A surface rich in arginine and lysine poses a chemical problem: its long, charged side chains are well solvated, and a binder must compensate for the water it displaces. The target here, a DUF4102 domain-containing protein from Enterobacteriaceae, presents such a surface across strands, loops and helices.

Target sequence: MALTDLAIRHARLLGKAYRLSDCHGLYIQVNPSGSKLWYLKFRFGNKKNRMALGPYPLISLVLAREKQADRRRLILEGINPAEKRREEKRGGEPLYTLSPWRANGSPAT

The starting design is a 69-residue minibinder: GDEEEEDDEDWENNPDIVEIPMETDDREEKRRALRRLAERAGSPEAAEAAEDMLEFFLAELEARRRARQ

Backbone model:
């Protein structure tokens, strides 16, 4: 295994953001503010894409890898994970928001 | 306003963000990446922190290699 929880906890805060890569396009970005955010790089339809997966440590390394595997499965099925997330916000059950407002990019605005 | 605020700009080619390849066992690749990070840090303290991080990551790699034997 490439990235470990121990390595993430020992990541130092620097004056600039940097990234620690894991496998299959998953990485964590360490920001100067102290935040550590998970992202997934992927390709779909000949385009490079990136999705935010959430903050560390709320989203653990194990969970981030599970989220990455789920997105890879969607890609193999021909489904764009970014578009699916947008559709779920707009017309379906939100995966991670429980707001009674519509979460599909139509915020309380 | 959605979770894609970072958007589709040149996120992969941002020259200010160094990516450390933790997924490889290549010690020299990690050293090169962290040297780039230290050079971009802009202060002696940040450069020292980056080097401390490198020492820790290399030690962890060695420990994992031993655990596999």
């Amino acid at each position: 295994m490439a990235l470990t929880d121990l390595a993430i906890r020992h990541a130092r805060l620097l004056g600039k953001a940097y990234r620690l890569s894991d496998c299959h396009g998953l990485y964590i970005q360490v920001n100067p503010s102290g935040s550590k955010l998970w992202y997934l790089k992927f390709r779909f339809g000949n385009k490079k894409n990136r999705m935010a997966l959430g903050p560390y440590p709320l989203i653990s390394l194990v969970l981030a890898r599970e989220k990455q595997a789920d997105r890879r499965r969607l890609i193999l099925e021909g489904i764009n994970p970014a578009e699916k997330r947008r559709e779920e916000k707009r017309g379906g059950e939100p995966l991670y928001t429980l707001s009674p407002w519509r979460a599909n990019g139509s915020p309380a605005t | 306003g959605d979770e894609e605020e970072e958007d589709d700009e040149d996120w992969e080619n941002n020259p200010d963000i160094v990516e450390i390849p933790m997924e490889t066992d290549d010690r020299e690749e990690k050293r090169r990446a962290l040297r780039r990070l230290a050079e971009r840090a802009g202060s002696p303290e940040a450069a020292e922190a980056a080097e401390d991080m490198l020492e820790f990551f290399l030690a962890e790699l060695e420990a994992r290699r031993r655990a596999r034997q």

Every structure and every verdict on binding comes from computation, with nothing measured. In the starting model, binder residues 17 to 23 run alongside the target strand from Tyr18 to Ser21, while two binder helices cover the target's N-terminal region. Each round mutates the best binder so far, called the reference.

Round 1 changes Glu19 to Tyr, Met22 to Ser and Ala49 to Phe. Glu19 forms a salt bridge with target Lys41, Met22 rests on target Leu3 and Leu20, and Ala49 meets target Arg12. In this variant, the predicted interaction is greatly weakened. No reliable pose emerges, so lost charge pairing, lost nonpolar contact and crowding all remain possible causes.

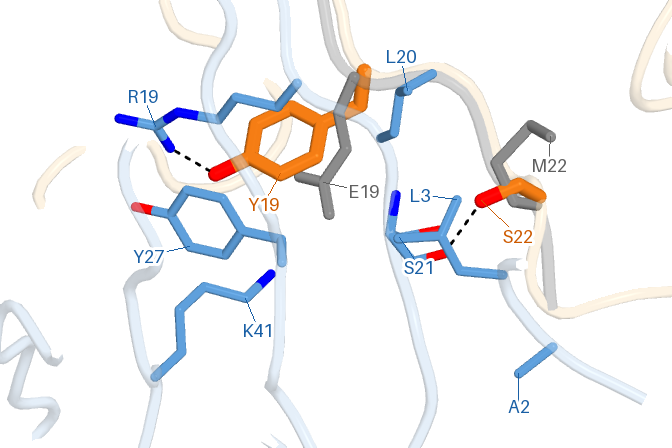
Met22 to Ser and Glu19 to Tyr near target Leu3, Leu20 and Lys41, with old side chains gray, new ones orange and target residues blue. Throughout, dashed lines are the polar contacts of just the one model drawn; the discussion ignores those that don't recur across predictions.

Round 2 changes Glu6 to Pro, Glu19 to Gln and Ile20 to Lys. Glu6 has no lasting partner, Glu19 pairs with target Lys41, and Ile20 lies against target Tyr18 and Leu20. The combination is a large predicted loss for binding. The binder cannot be placed with confidence, perhaps because lysine brings charge into a nonpolar contact.

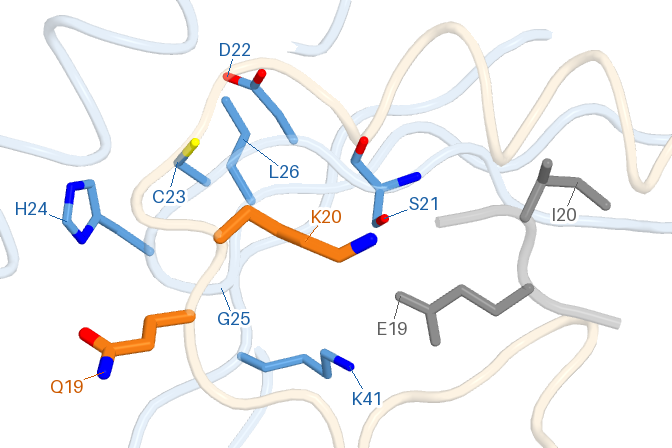
Glu19 to Gln and Ile20 to Lys, overlaid on the earlier pose near target Ser21, Asp22 and Lys41.

Round 3 changes Met53 to Gln, Phe56 to Gln and Arg64 to Leu in the second helix. Met53 touches target Ala11, Arg12 and Tyr18, Phe56 covers target Leu6 and His10, and Arg64 hydrogen-bonds to the target's N-terminal backbone. Modeling suggests that the binder loses affinity. Gln53 keeps only target Arg12, the other two disengage, and binder Asp52 loses its salt bridge to that arginine. Polar amides probably cover this surface less well.

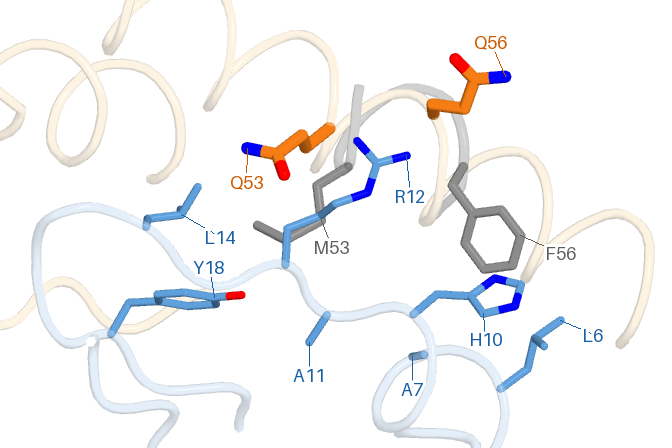
Met53 to Gln and Phe56 to Gln beside target Leu6, His10, Arg12 and Tyr18.

Round 4 changes Trp11 to Pro, Ala41 to Gln and Ala50 to Val. Trp11 leans on target Lys41, Asn49 and Arg50, Ala41 has no steady contact, and Ala50 grazes target Leu14. In this variant, the predicted interaction is strengthened, and it becomes the reference. Pro11 contacts little and Val50 still only grazes, but Gln41 reaches from the first helix to target Leu14 and hydrogen-bonds to the backbone of target Gly15 and Lys16. These additions plausibly outweigh the missing ring.

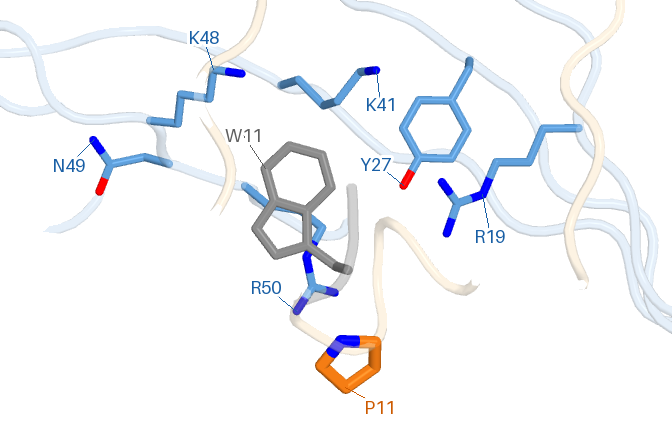
Trp11 to Pro near target Arg19, Lys41, Asn49 and Arg50.

Round 5 changes Glu9 to Gly and Arg40 to Ala. Glu9 has no regular partner, and Arg40 bonds through its backbone to target Lys16. The pair is about binding-neutral in the prediction, so the reference stands. Ala40 keeps the hydrogen bond, which needs no particular side chain.

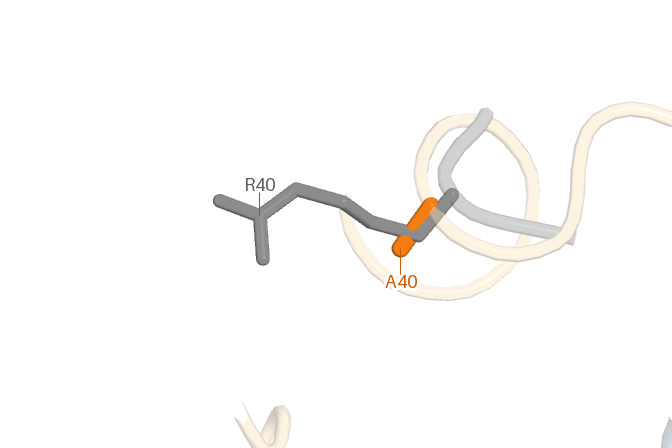
Arg40 to Ala, with no target residue near enough to draw.

Round 6 changes Glu12 to Leu, Asp16 to Glu and Leu37 to His. Glu12 now pairs with target Arg50, Asp16 brushes target Ala17, and Leu37 sits against target Leu14 and Tyr18. Modeling suggests that the binder loses much of its affinity. Without a dependable pose, both the removed charge and the more polar histidine are suspects.

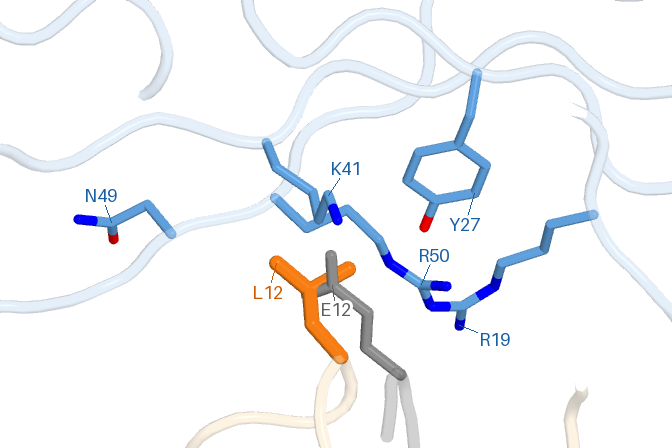
Glu12 to Leu near target Arg19, Lys41 and Arg50.

Round 7 changes Asp10 to Ser in the loop and Lys30 to Leu in the first helix. Neither original residue holds a target contact. In this variant, the computed interaction is strengthened, and both mutations are carried forward. Ser10 merely skims target Arg50 and Leu30 stays unengaged, so the contacts do not explain the gain.

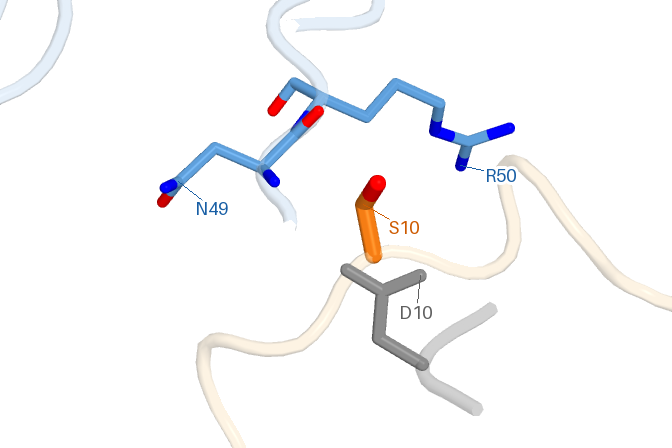
Asp10 to Ser near target Asn49 and Arg50, with the old binder overlaid on the new pose.

Round 8 changes Glu19 to Pro and Phe57 to Ile. Glu19 bridges to target Lys41, and Phe57 presses on target Ala7 and Leu20. The pair is a predicted loss for binding. The salt bridge disappears, Ile57 makes no steady contact, and hydrogen bonds along the strand rearrange. Proline may distort the pairing, while isoleucine probably lacks the ring's reach.

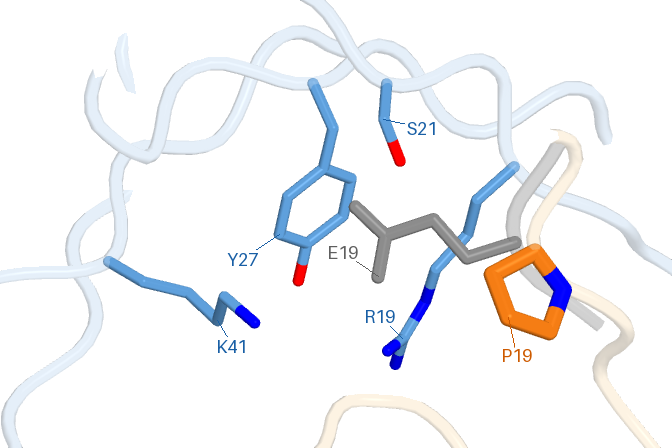
Glu19 to Pro beside target Arg19, Ser21 and Lys41.

Round 9 changes Ser10 to Leu and Glu60 to Leu. Ser10 lightly touches target Arg50, and Glu60 hydrogen-bonds to target Thr4. Modeling suggests that the binder gains affinity, making this the reference. Leu10 pairs backbone to backbone with target Arg50, Leu60 settles on target Ala7, and binder Glu12 gains a salt bridge to target Lys41. A better seated loop and a longer nonpolar helix face may both contribute.

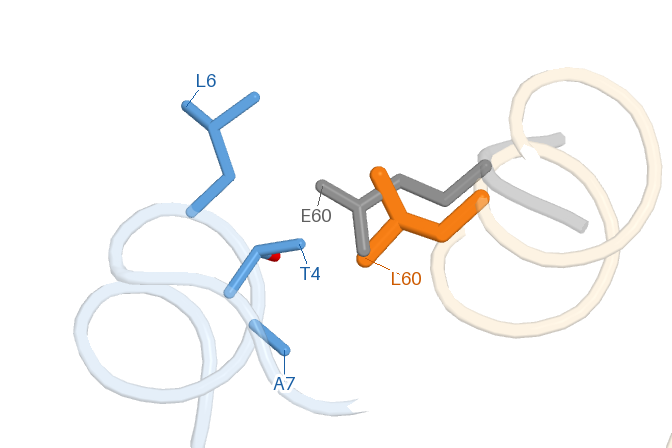
Glu60 to Leu beside target Thr4, Leu6 and Ala7.

Round 10 changes Glu9 to Pro and Phe57 to Gln. Glu9 now touches target Asn49 and pairs with target Arg86, while Phe57 covers target Ala7 and Leu20. In this variant, the modeled interaction is sharply weakened. Pro9 only grazes target Lys48, and Gln57 scarcely reaches target Ala7. Unlike in round 5, replacing Glu9 now costs a salt bridge, though the lost aromatic contact could matter as much.

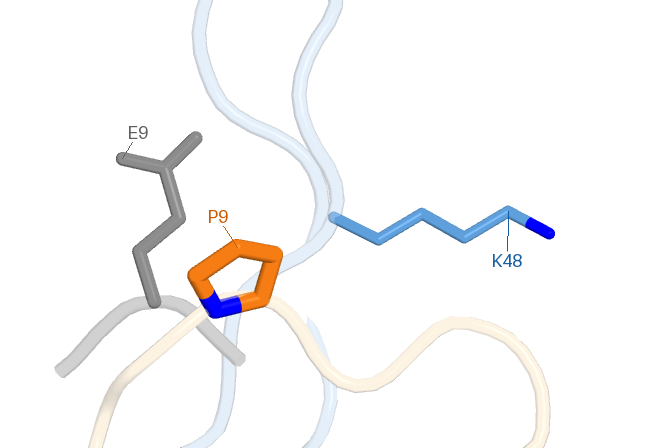
Glu9 to Pro near target Lys48, with the old binder overlaid on the new pose.

Round 11 changes Ala49 to Thr and Leu60 to Lys, at positions touching target Arg12 and Ala7 respectively. The pair is a computed loss for binding. Thr49 adds contact with target Leu14, but binder Asp52 loses its bridge to target Arg12, and Lys60 leaves target Ala7. Lysine probably suits neither that nonpolar spot nor the target's positive charge.

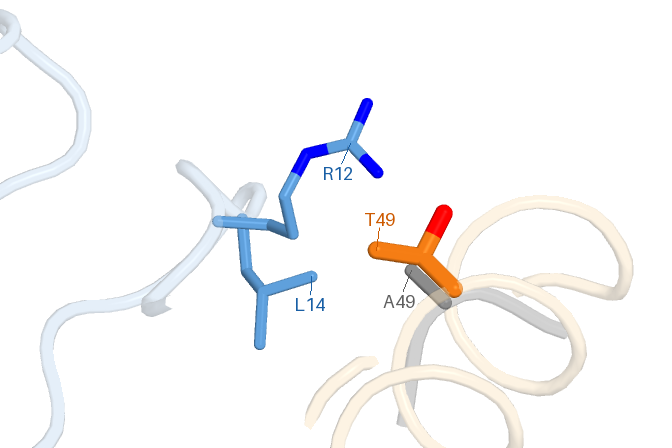
Ala49 to Thr beside target Arg12 and Leu14.

Round 12 changes Glu12 to Leu and Ile20 to Asp. Glu12 pairs with target Lys41, while Ile20 touches target Leu20 and shares backbone hydrogen bonds with target Arg19 and Ser21. Modeling suggests a steep loss of affinity. No convincing complex forms, which hints that even a basic target does not welcome a carboxylate against leucine.

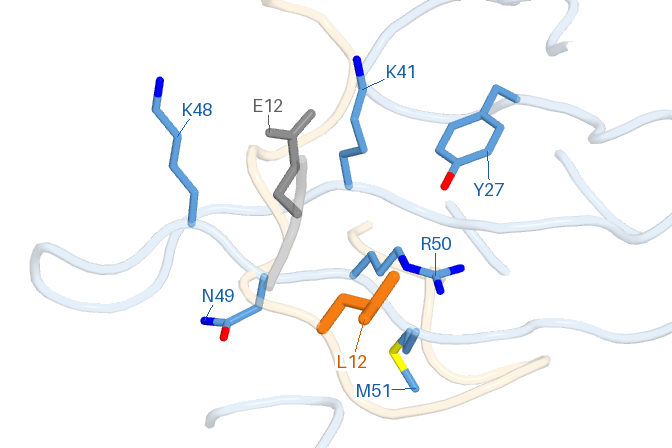
Glu12 to Leu, overlaid on the earlier pose near target Lys41, Lys48 and Asn49.

Round 13 changes Asp8 to Asn, Glu9 to Gln and Met22 to Asp. The original acids pair with target Arg85 and Arg86, and Met22 lies on target Leu3 and Leu20. In this variant, the predicted interaction is severely weakened. The pose is uncertain, but removing charge near arginines and adding it near leucines is probably costly at both sites.

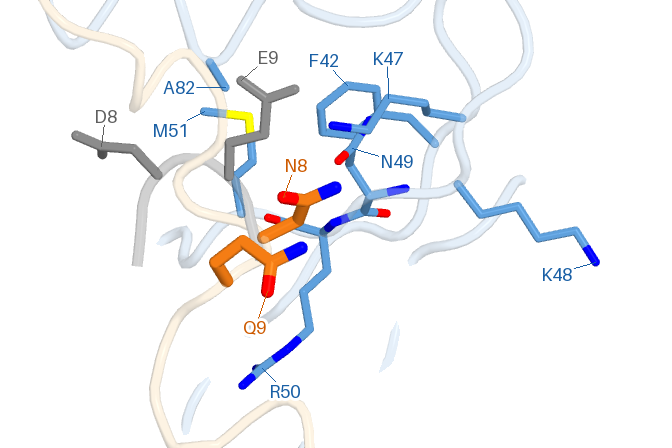
Asp8 to Asn and Glu9 to Gln, overlaid on the earlier pose near target Lys48, Asn49 and Ala82.

Round 14 changes Ile20 to Trp, Met22 to Leu and Leu60 to Ser. Ile20 and Met22 share target Leu20, and Leu60 covers target Ala7. The set is a large predicted loss for binding, with no trustworthy pose. Positions 20 and 22 remain hydrophobic, so shape may matter there, although the serine confounds that reading.

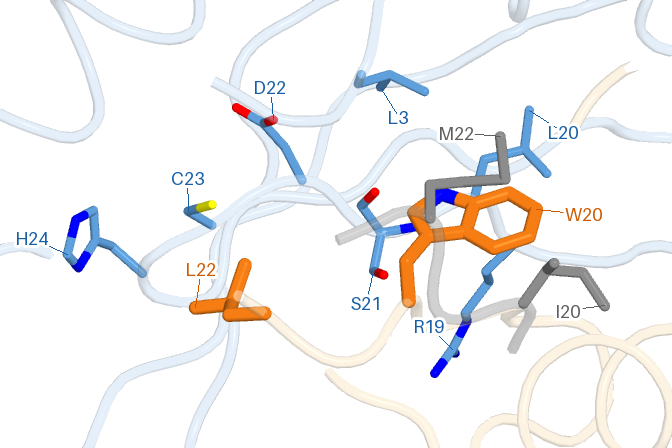
Ile20 to Trp and Met22 to Leu, overlaid on the earlier pose near target Leu3, Leu20 and Ser21.

Round 15 changes Glu4 to Arg and Met22 to Phe. Glu4 has no stable partner, while Met22 contacts target Leu3 and Leu20. Modeling suggests that the binder loses affinity. Phe22 keeps both leucines and adds target Ala2 and Ala7, but binder Phe57 loses target Leu20. The rings may compete for space, and the added positive charge may also hurt.

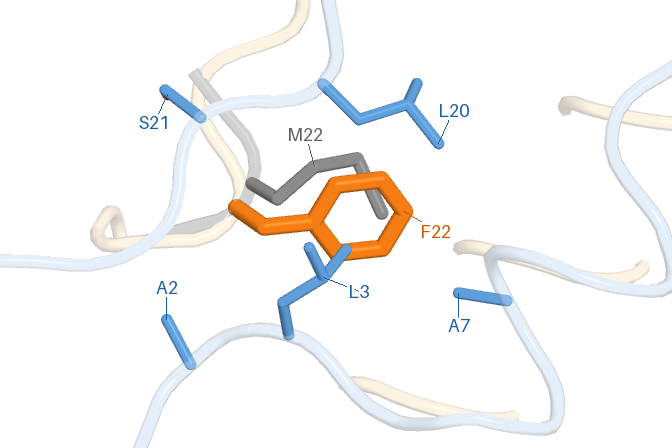
Met22 to Phe among target Ala2, Leu3, Ala7 and Leu20.

Round 16 changes Ile17 to Leu and Ile20 to Thr. Ile17 rests on target Tyr18 and Arg19, and Ile20 on target Leu20. In this variant, the computed interaction is greatly weakened, and the binder's placement becomes unreliable. Both substitutions are modest, suggesting that this segment needs a close nonpolar fit.

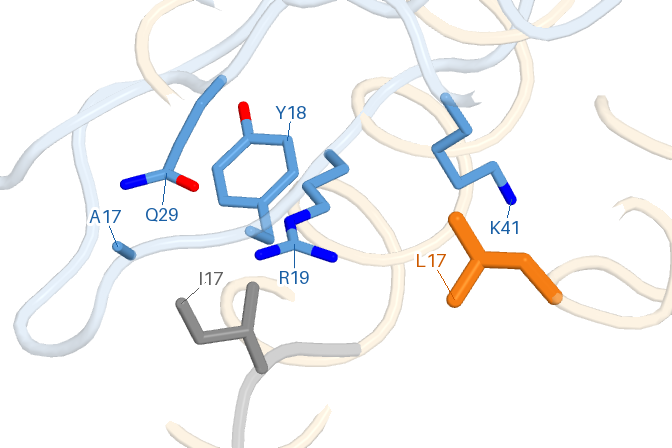
Ile17 to Leu, overlaid on the earlier pose near target Ala17, Tyr18 and Arg19.

Round 17 changes Leu37 to Gly, Met53 to Val and Leu60 to Phe. Leu37 and Met53 both contact target Tyr18, and Leu60 meets target Ala7. The set is a major predicted loss for binding. No pose is secure enough to inspect, but smaller side chains may uncover the tyrosine, and glycine may loosen the first helix.

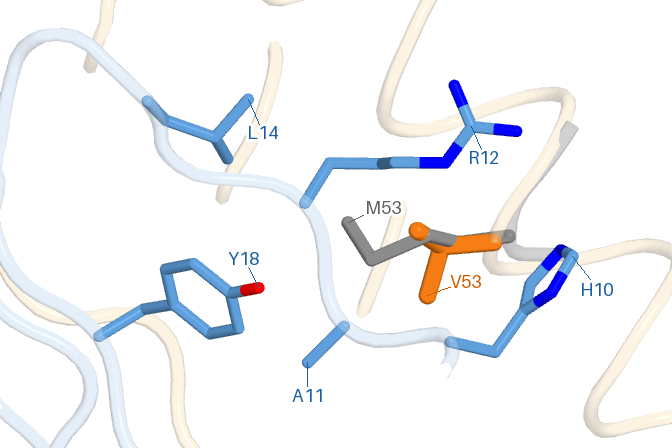
Met53 to Val, overlaid on the earlier pose near target Ala11, Arg12 and Tyr18.

The best design is the reference from round 9, with a confidently modeled interface and far better predicted binding than the start. It carries Asp10 to Leu (by way of Ser), Trp11 to Pro, Lys30 to Leu, Ala41 to Gln, Ala50 to Val and Glu60 to Leu.

Final sequence: GDEEEEDDELPENNPDIVEIPMETDDREELRRALRRLAERQGSPEAAEAVEDMLEFFLALLEARRRARQ

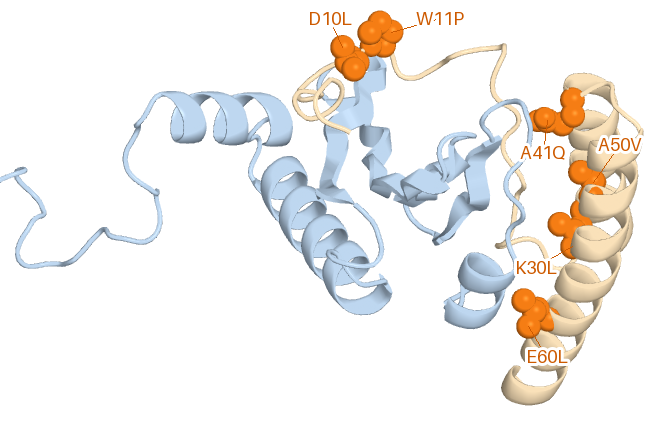
The final complex, with the target pale blue, the binder pale orange and side chains that differ from the start as orange spheres.

Because every round combines mutations, the needs of single positions remain inferences. The predictions favor a binder whose backbone pairs with target Arg19 and Ser21, supported by nonpolar Ile17, Ile20 and Met22. On the binder's helices, they favor hydrophobic Leu37, Met53, Phe56, Phe57 and Leu60, a small Ala49, and an amide at position 41 that reaches the target's backbone. Acids are favored where they meet target arginines and lysines, at binder positions 8, 9, 12, 19 and 52. The same predictions argue against neutralizing those acids, putting polar or charged groups into the nonpolar contacts, placing proline in the paired strand, or enlarging binder residues 20 and 22.